Nanobody variants against a KTSC domain-containing protein

The target is a KTSC domain-containing protein from Terriglobus, and the sequence used here may represent a single domain of it. The site under study spans a strand near the N-terminus, a helical region further along the chain, and adjoining loops.

Target sequence: MTGSIRAMRYDEVGQVLTVDFRDWAGTTRYFEVPPAEWAALSAVFQKAAYLQQVLHPRHRSEHLQAA

Starting nanobody (VHH): ELQLVESGGGLVQAGGSLTVSCAASGDTSRIESRGWSRQAPGKERELVAEIMRSGIINYADTVKGRFTISRDNAKNTLYLQMNSLKPEDTAMYYCAAQAVLSPSEYEEHWGQGTQVTVSG

Modelled complex:
Amino acid sequence: MTGSIRAMRYDEVGQVLTVDFRDWAGTTRYFEVPPAEWAALSAVFQKAAYLQQVLHPRHRSEHLQAA
Amino acid sequence: ELQLVESGGGLVQAGGSLTVSCAASGDTSRIESRGWSRQAPGKERELVAEIMRSGIINYADTVKGRFTISRDNAKNTLYLQMNSLKPEDTAMYYCAAQAVLSPSEYEEHWGQGTQVTVSG
Repeated sequence: MTGSIRAMRYDEVGQVLTVDFRDWAGTTRYFEVPPAEWAALSAVFQKAAYLQQVLHPRHRSEHLQAA
Repeated sequence: ELQLVESGGGLVQAGGSLTVSCAASGDTSRIESRGWSRQAPGKERELVAEIMRSGIINYADTVKGRFTISRDNAKNTLYLQMNSLKPEDTAMYYCAAQAVLSPSEYEEHWGQGTQVTVSG
């Protein structure tokens, strides 16, 4: 799996999930993420795998490199 | 800040047993889940075992029946008892914790790892 997760923040009103990755891998924002999908991601232990395999292919995203 | 320190790794013969430990320090009040993952050279990191705050435990199929995860909440320490070790269990073993900072904010914390080498 590419990049391990350092932190995640979910904006329920905007339905935007923000994921900060470790090791200079930057930050990805996922758009139109319903609360149910945030809840599913929150419930799994291997969040990086779930993110890459399930959530990433289903959502528009924007990647920001580490400043 | 939450810190995780693994210990107890080493060299062991096939068929042997070993226990690795993970001491947590700092603000442990927000830990929702803890677990062990491992990474062998040239391979992806894989989940070995996890334990939730609720007490629910999951094991990878490759270790089920041989490995036991447990915790000592008074010492903030997580254990992995590994029995019937095989050469393919050779890996760097990492402790992880997922902390819930708010209903919508998670942090993931990892230790530096402890090496387990199983010689045949």

Residues are numbered sequentially along each chain, without an antibody numbering scheme. All structures and outcomes described here are computed, and none rests on a measured affinity. Each mutant is made from the best design so far, called the baseline, and compared with it. The first baseline is the starting nanobody, which has no reliable placement on the target, so its residues have no assignable contacts.

The first mutant, E105W, replaces an acidic side chain in CDR3 with a large aromatic one. Following this swap, the binder is predicted to bind about as tightly as the baseline. Its placement remains uncertain, which suggests that extra hydrophobic surface here is not enough to anchor the loop, and E105 stays.

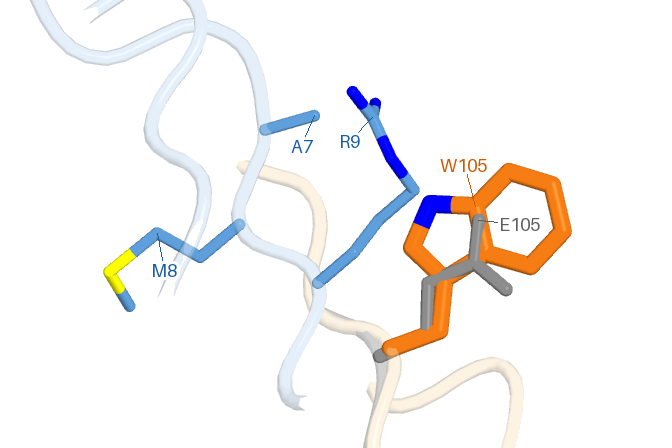
The E105W swap is shown with the old side chain in gray, the new one in orange, and target A7, M8 and R9 in blue. Here and below, any dashes link polar atoms that lie close in one sampled model; some don't hold up in repeat predictions, and the text doesn't count them.

Q98V exchanges a CDR3 glutamine for a shorter, branched, nonpolar residue. The computed binding of this variant is weaker than that of the baseline. There is still no dependable model of the complex to explain why, although valine gives up both the reach and the hydrogen-bonding ability of the amide.

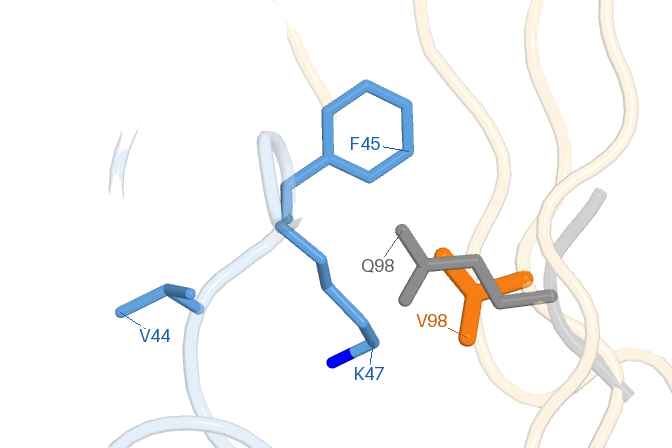
Q98V is shown with target V44, F45 and K47.

G35D+Y106F puts a carboxylate in place of a CDR1 glycine and removes the hydroxyl from a CDR3 tyrosine. With both swaps, the modelled association seems to deteriorate. The binder again lacks a settled position, and the loss cannot be assigned to either swap alone. Neither is kept.

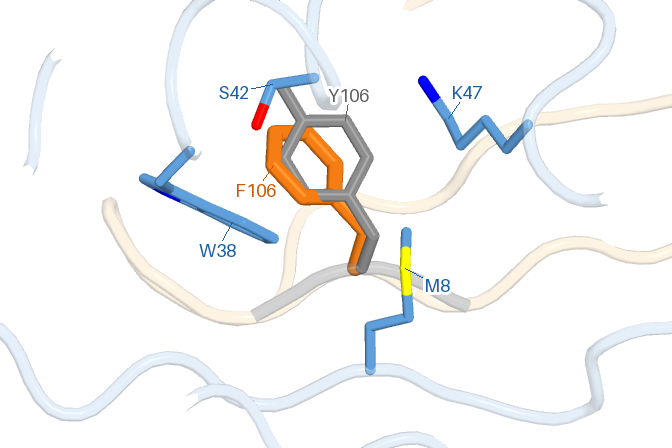
The Y106F swap of this pair is shown with target M8, W38, S42 and K47.

E108D shortens an acidic CDR3 side chain by one methylene while preserving its charge. With it in place, the target is expected to be engaged less well than by the baseline. No trustworthy contacts are available to account for this, and the starting design remains the baseline.

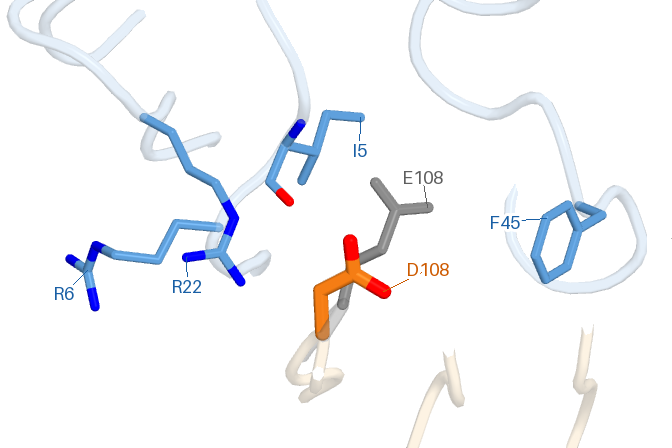
E108D is shown with target I5, R6, R22 and F45.

S104T+Y106I adds a methyl group to a CDR3 serine and replaces the nearby tyrosine with isoleucine. Once the pair is introduced, the predicted interaction strengthens greatly, and this mutant becomes the baseline. The complex is now well defined. Binder T104 forms a backbone-to-backbone hydrogen bond with target Y10 and rests against target Y10 and E12. Binder I106 pairs its backbone with that of target M8, while its side chain lies among target M8, W38, S42 and K47.

This pattern suggests that CDR3 runs alongside the target strand as an additional β-strand. Threonine and isoleucine are both β-branched and favor an extended backbone, which would suit such pairing. Because the swaps arrive together, this comparison cannot divide the credit between them.

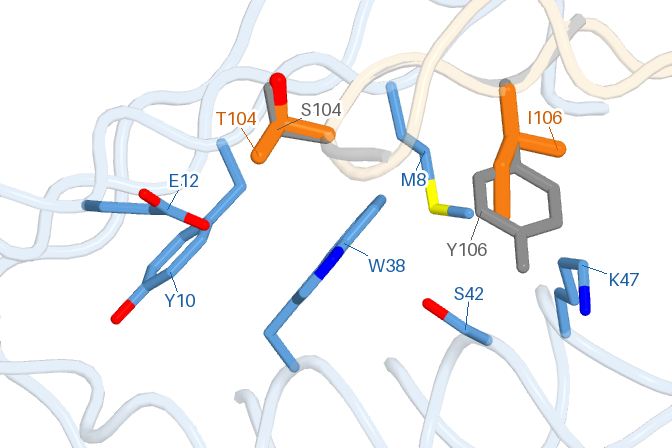
S104T+Y106I is shown with target M8, Y10, E12, W38, S42 and K47.

E107F places a phenyl ring at a CDR3 position where glutamate only grazes target R6 and A7. Following this swap, the binder is predicted to bind less tightly than the baseline. The ring does settle against target A7, but that small surface may be poor compensation for removing a negative charge near target R6. E107 is retained.

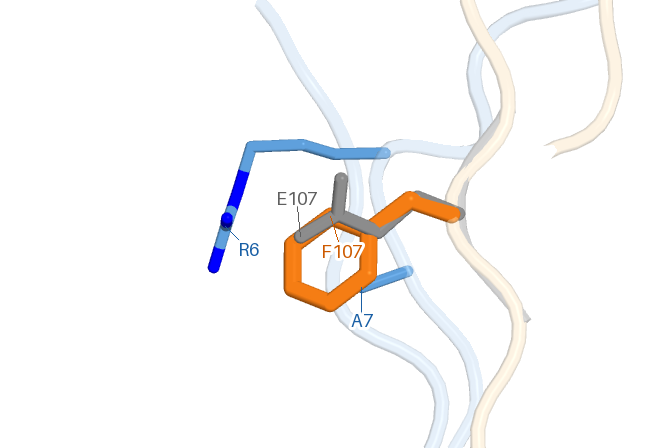
E107F is shown with target R6 and A7.

I106A cuts the side chain lying among target M8, W38, S42 and K47 down to a methyl group. The computed binding of this variant is far weaker than that of the baseline. The backbone bond to target M8 survives, but the packing around it disappears. Binder S33 also loses contact with target F45, and binder Q98 loses its hydrogen bond to target K47, although binder E107 now lies against target A7. Bulk at position 106 probably both covers this partly hydrophobic patch and steadies the neighboring contacts.

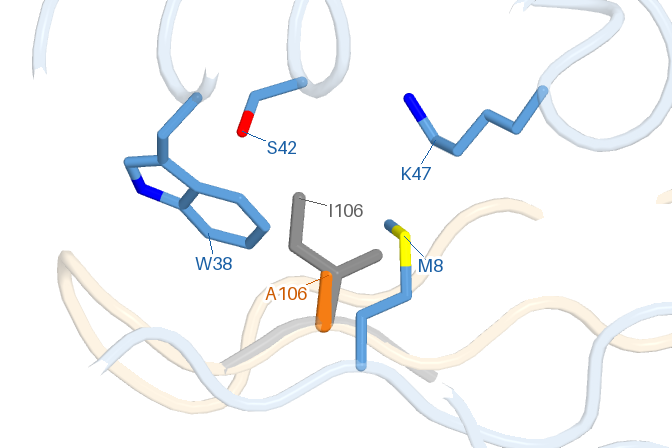
I106A is shown with target M8, W38, S42 and K47.

E105D+I106T shortens the glutamate that rests on target R9 and puts a smaller, polar residue into the patch around target M8 and W38. With these swaps, the modelled association seems to deteriorate sharply, and the binder can no longer be placed reliably. Threonine keeps the β-branch but offers less nonpolar surface, so a penalty would be consistent with the alanine result. A contribution from E105D cannot be excluded, and both swaps are dropped.

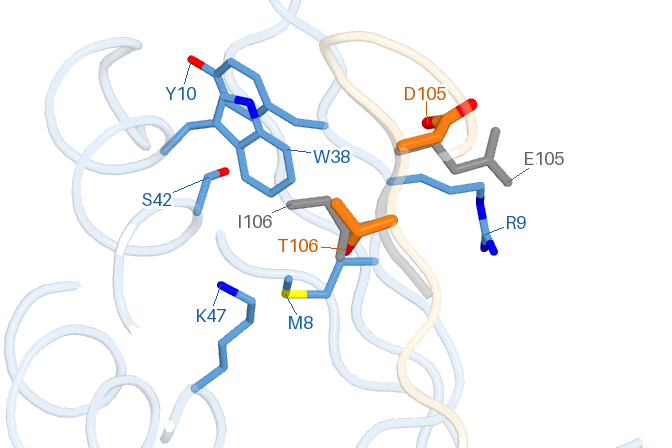
E105D+I106T is shown with target M8, R9, Y10, W38, S42 and K47.

Q98L alters a glutamine that, in the present baseline, hydrogen-bonds to the backbone of target F45 and to target K47 while lying against both residues. With leucine in place, the target is expected to be engaged far less well than by the baseline. The complex loses its defined arrangement. Since leucine is close to glutamine in size, the missing polar group is the likely cause, in agreement with the earlier result for valine.

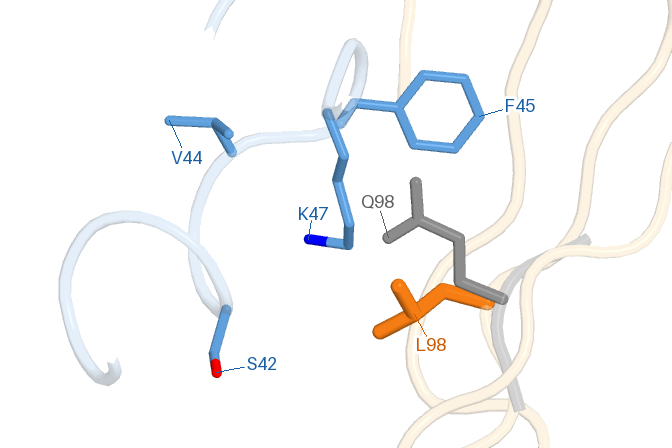
Q98L is shown with target S42, V44, F45 and K47.

M52K introduces a positive charge in CDR2, where methionine makes no persistent contact with the target. Once lysine is introduced, the predicted interaction strengthens, and the swap joins T104 and I106 in the baseline. Binder K52 just brushes target A43, at the end of a helix. An amino group could suit the exposed backbone carbonyls there, though so light a contact supports this explanation only tentatively.

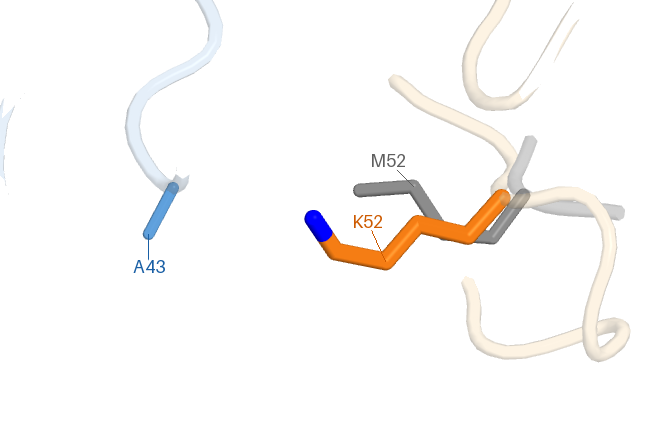
M52K is shown with target A43.

R34M removes the charge from a CDR1 residue that has only glancing contact with target F45. Following this swap, the binder is predicted to bind about as tightly as the baseline. Methionine makes the same marginal contact, so the arginine's charge appears to matter little, and the baseline is unchanged.

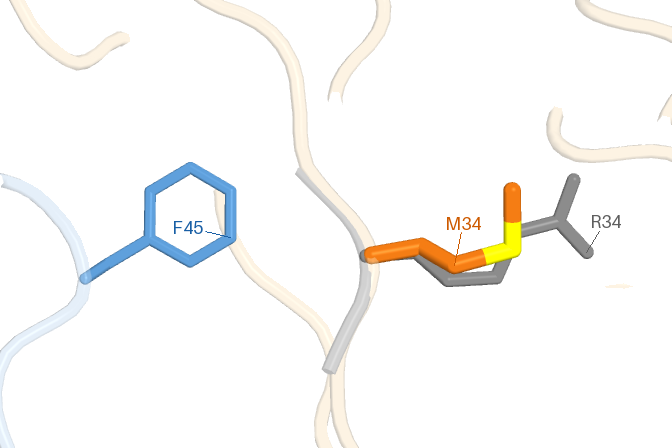
R34M is shown with target F45.

I106Y returns tyrosine to the position that contacts target M8, W38, S42 and K47, now with T104 and K52 present in the binder. The computed binding of this variant is on par with that of the baseline, which keeps isoleucine. Tyrosine preserves the backbone bond and the packing against target M8 and K47, but not that against target W38 and S42. Binder A96 also parts from target F45, and binder Q98 from target K47.

These lost contacts do not explain the even outcome. Position 106 apparently accepts either a large aliphatic or an aromatic side chain. The result also hints that S104T supplies much of the gain from S104T+Y106I, although the presence of K52 makes that inference indirect.

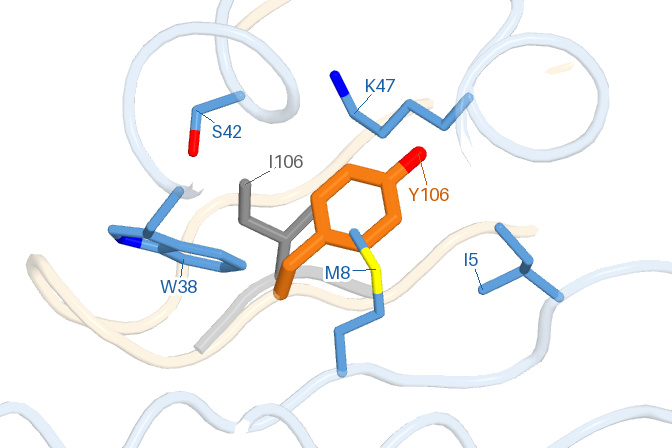
I106Y is shown with target I5, M8, W38, S42 and K47.

R34Y puts an aromatic ring in place of the arginine at the fringe of target F45. With this swap, the modelled association seems to hold at the baseline level. Tyrosine, like methionine, only skims target F45, which suggests that the position is too peripheral for its chemistry to count for much. R34 stays.

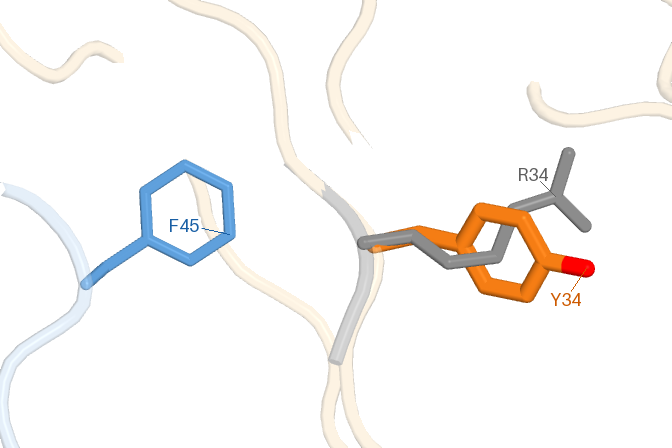
R34Y is shown with target F45.

E108I changes a residue that lies on target I5, pairs its backbone with that of target R6, and also uses its backbone to hydrogen-bond to target R22. With isoleucine in place, the target is expected to be engaged about as well as by the baseline. The contacts with target I5 and R6 persist, while the bond to target R22 is lost. Binder W110 gains a hydrogen bond to the backbone of target I5 and leans on target R22, but target F45 loses its packing with binder S33 and A96 and its bond to binder Q98. Gains and losses plausibly cancel, and E108 is retained.

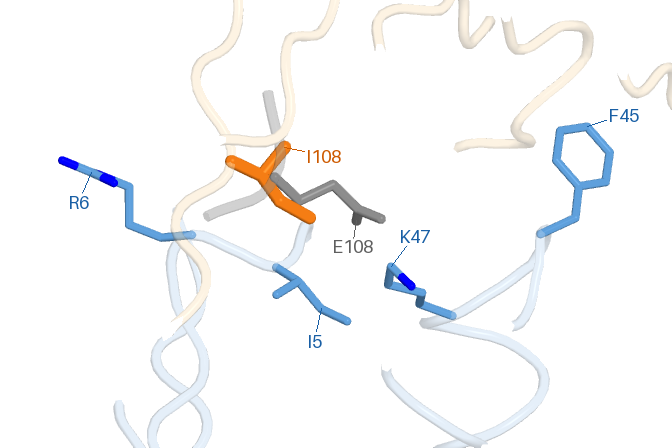
E108I is shown with target I5, R6, F45 and K47.

Q98Y replaces the glutamine that touches and hydrogen-bonds to target F45 and K47. Once tyrosine is introduced, the predicted interaction persists essentially unaltered, and the baseline stands. Tyrosine lies against both residues and keeps the bond to the backbone of target F45. The bond to target K47 is absent, as is the contact between binder S33 and target F45. Set beside valine and leucine, this suggests that position 98 mainly needs a side chain able to donate a hydrogen bond to the target backbone.

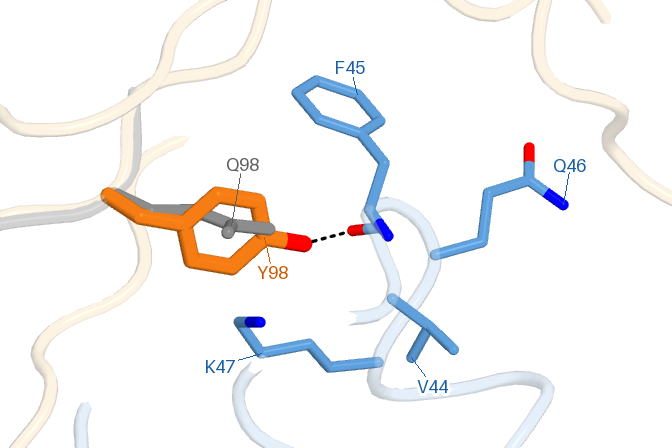
Q98Y is shown with target V44, F45, Q46 and K47.

A99P places proline at a CDR3 position where alanine has no lasting contact with the target. Following this swap, the binder is predicted to bind more tightly, and the mutant becomes the baseline. Proline makes no lasting contact either, and binder I106 loses its packing against target K47, so the contacts do not explain the gain. One possibility is that the proline ring restricts the loop to shapes suited to binding.

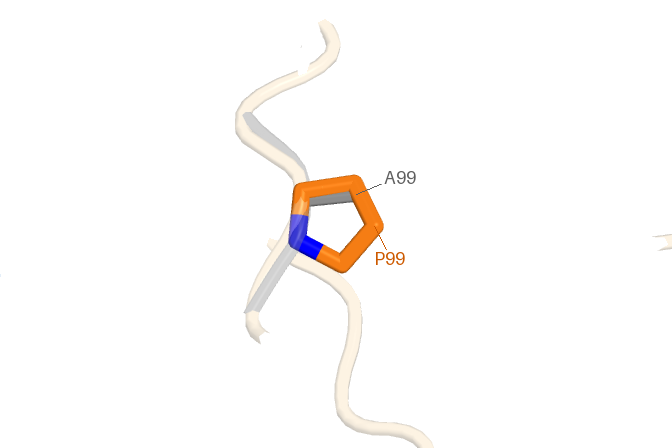
A99P is shown with no target residue near enough to be drawn.

T104V exchanges a hydroxyl for a methyl group in the residue that pairs with the backbone of target Y10 and rests against target Y10 and E12. The computed binding of this variant is far weaker than that of the baseline, and no reliable placement remains. Valine has nearly the same shape as threonine, so β-branching alone appears insufficient. The hydroxyl may suit the polar surroundings of target E12, although no side-chain hydrogen bond is identified for it.

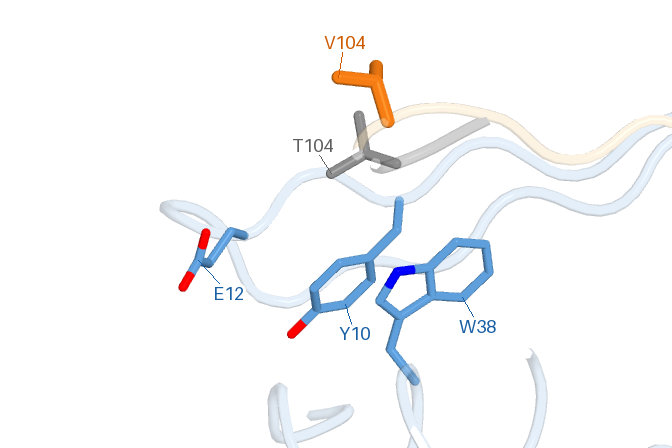
T104V is shown with target Y10, E12 and W38.

H109Y replaces a CDR3 histidine that hydrogen-bonds to target R22. With this swap, the modelled association seems to hold. Tyrosine lies against the arginine instead of bonding to it, a common arrangement for aromatic rings, and one interaction probably offsets the other. The baseline keeps H109.

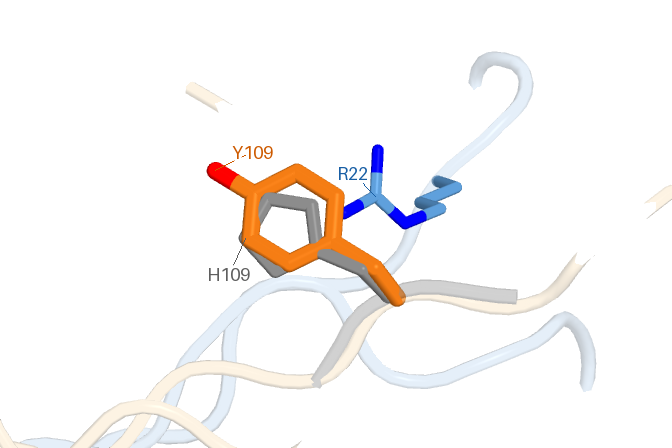
H109Y is shown with target R22.

P103L+T104M changes both the proline whose backbone hydrogen-bonds to target W38 and the threonine beside target Y10 and E12. With the pair in place, the target is expected to be engaged less well than by the baseline, and neither swap is kept. The new residues preserve the same backbone bonds and packing partners, so the contacts leave the decline unexplained. Loss of proline's rigidity or of threonine's strand preference could each contribute. The complex stays defined, however, so a hydroxyl at position 104 is not always needed for placement.

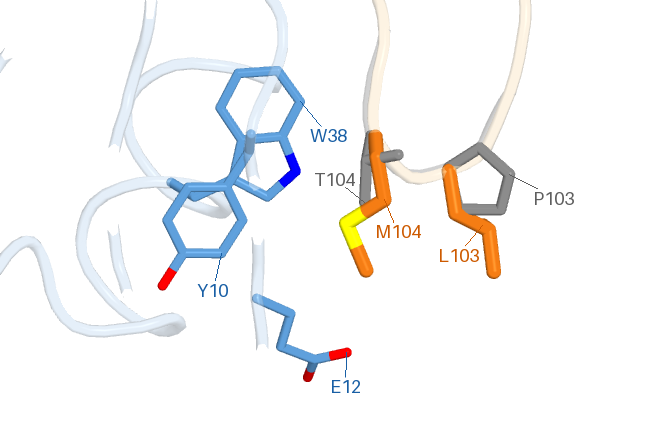
P103L+T104M is shown with target Y10, E12 and W38.

The best design overall is M52K+A99P+S104T+Y106I, which has a confidently modelled interface and is predicted to bind far better than the starting nanobody.

Final sequence: ELQLVESGGGLVQAGGSLTVSCAASGDTSRIESRGWSRQAPGKERELVAEIKRSGIINYADTVKGRFTISRDNAKNTLYLQMNSLKPEDTAMYYCAAQPVLSPTEIEEHWGQGTQVTVSG

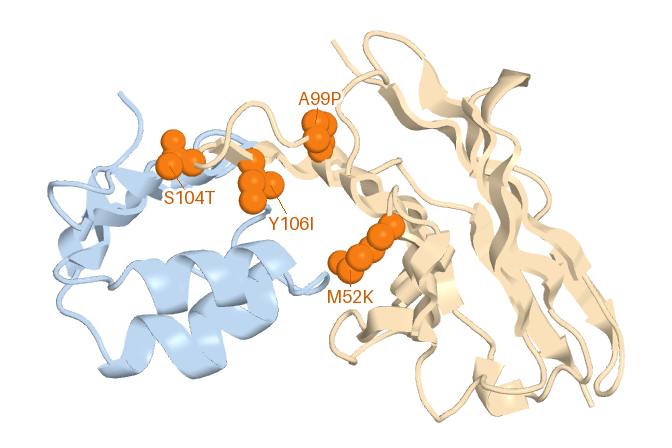
The whole final complex is shown with the target in pale blue, the binder in pale orange, and the side chains that differ from the start as orange spheres.

The predictions favor a binder that lays an extended CDR3 along the target strand, with the backbones of binder positions 104, 106 and 108 paired to target Y10, M8 and R6, respectively. Threonine is the preferred residue among those tried at 104. Position 106 calls for a large, mostly hydrophobic side chain against target M8, with isoleucine and tyrosine both serving, while 108 accepts glutamate or isoleucine over target I5. A second center is target F45, which is surrounded by binder S33, L47, E50, A96 and Q98. Here position 98 does best with a long hydrogen-bond donor, either glutamine or tyrosine. Proline at 99 is favored without direct contact, as is lysine at 52, which bonds to the backbone of target A43 in the final model.

Binder positions 34 and 109 tolerate the alternatives tried. The predictions argue against valine at 104, alanine at 106, purely aliphatic residues at 98, phenylalanine at 107 and, on the evidence of the starting design alone, aspartate at 108. Overall, they favor hydrophobic bulk at 106, flanked by side chains with polar groups at 98 and 104.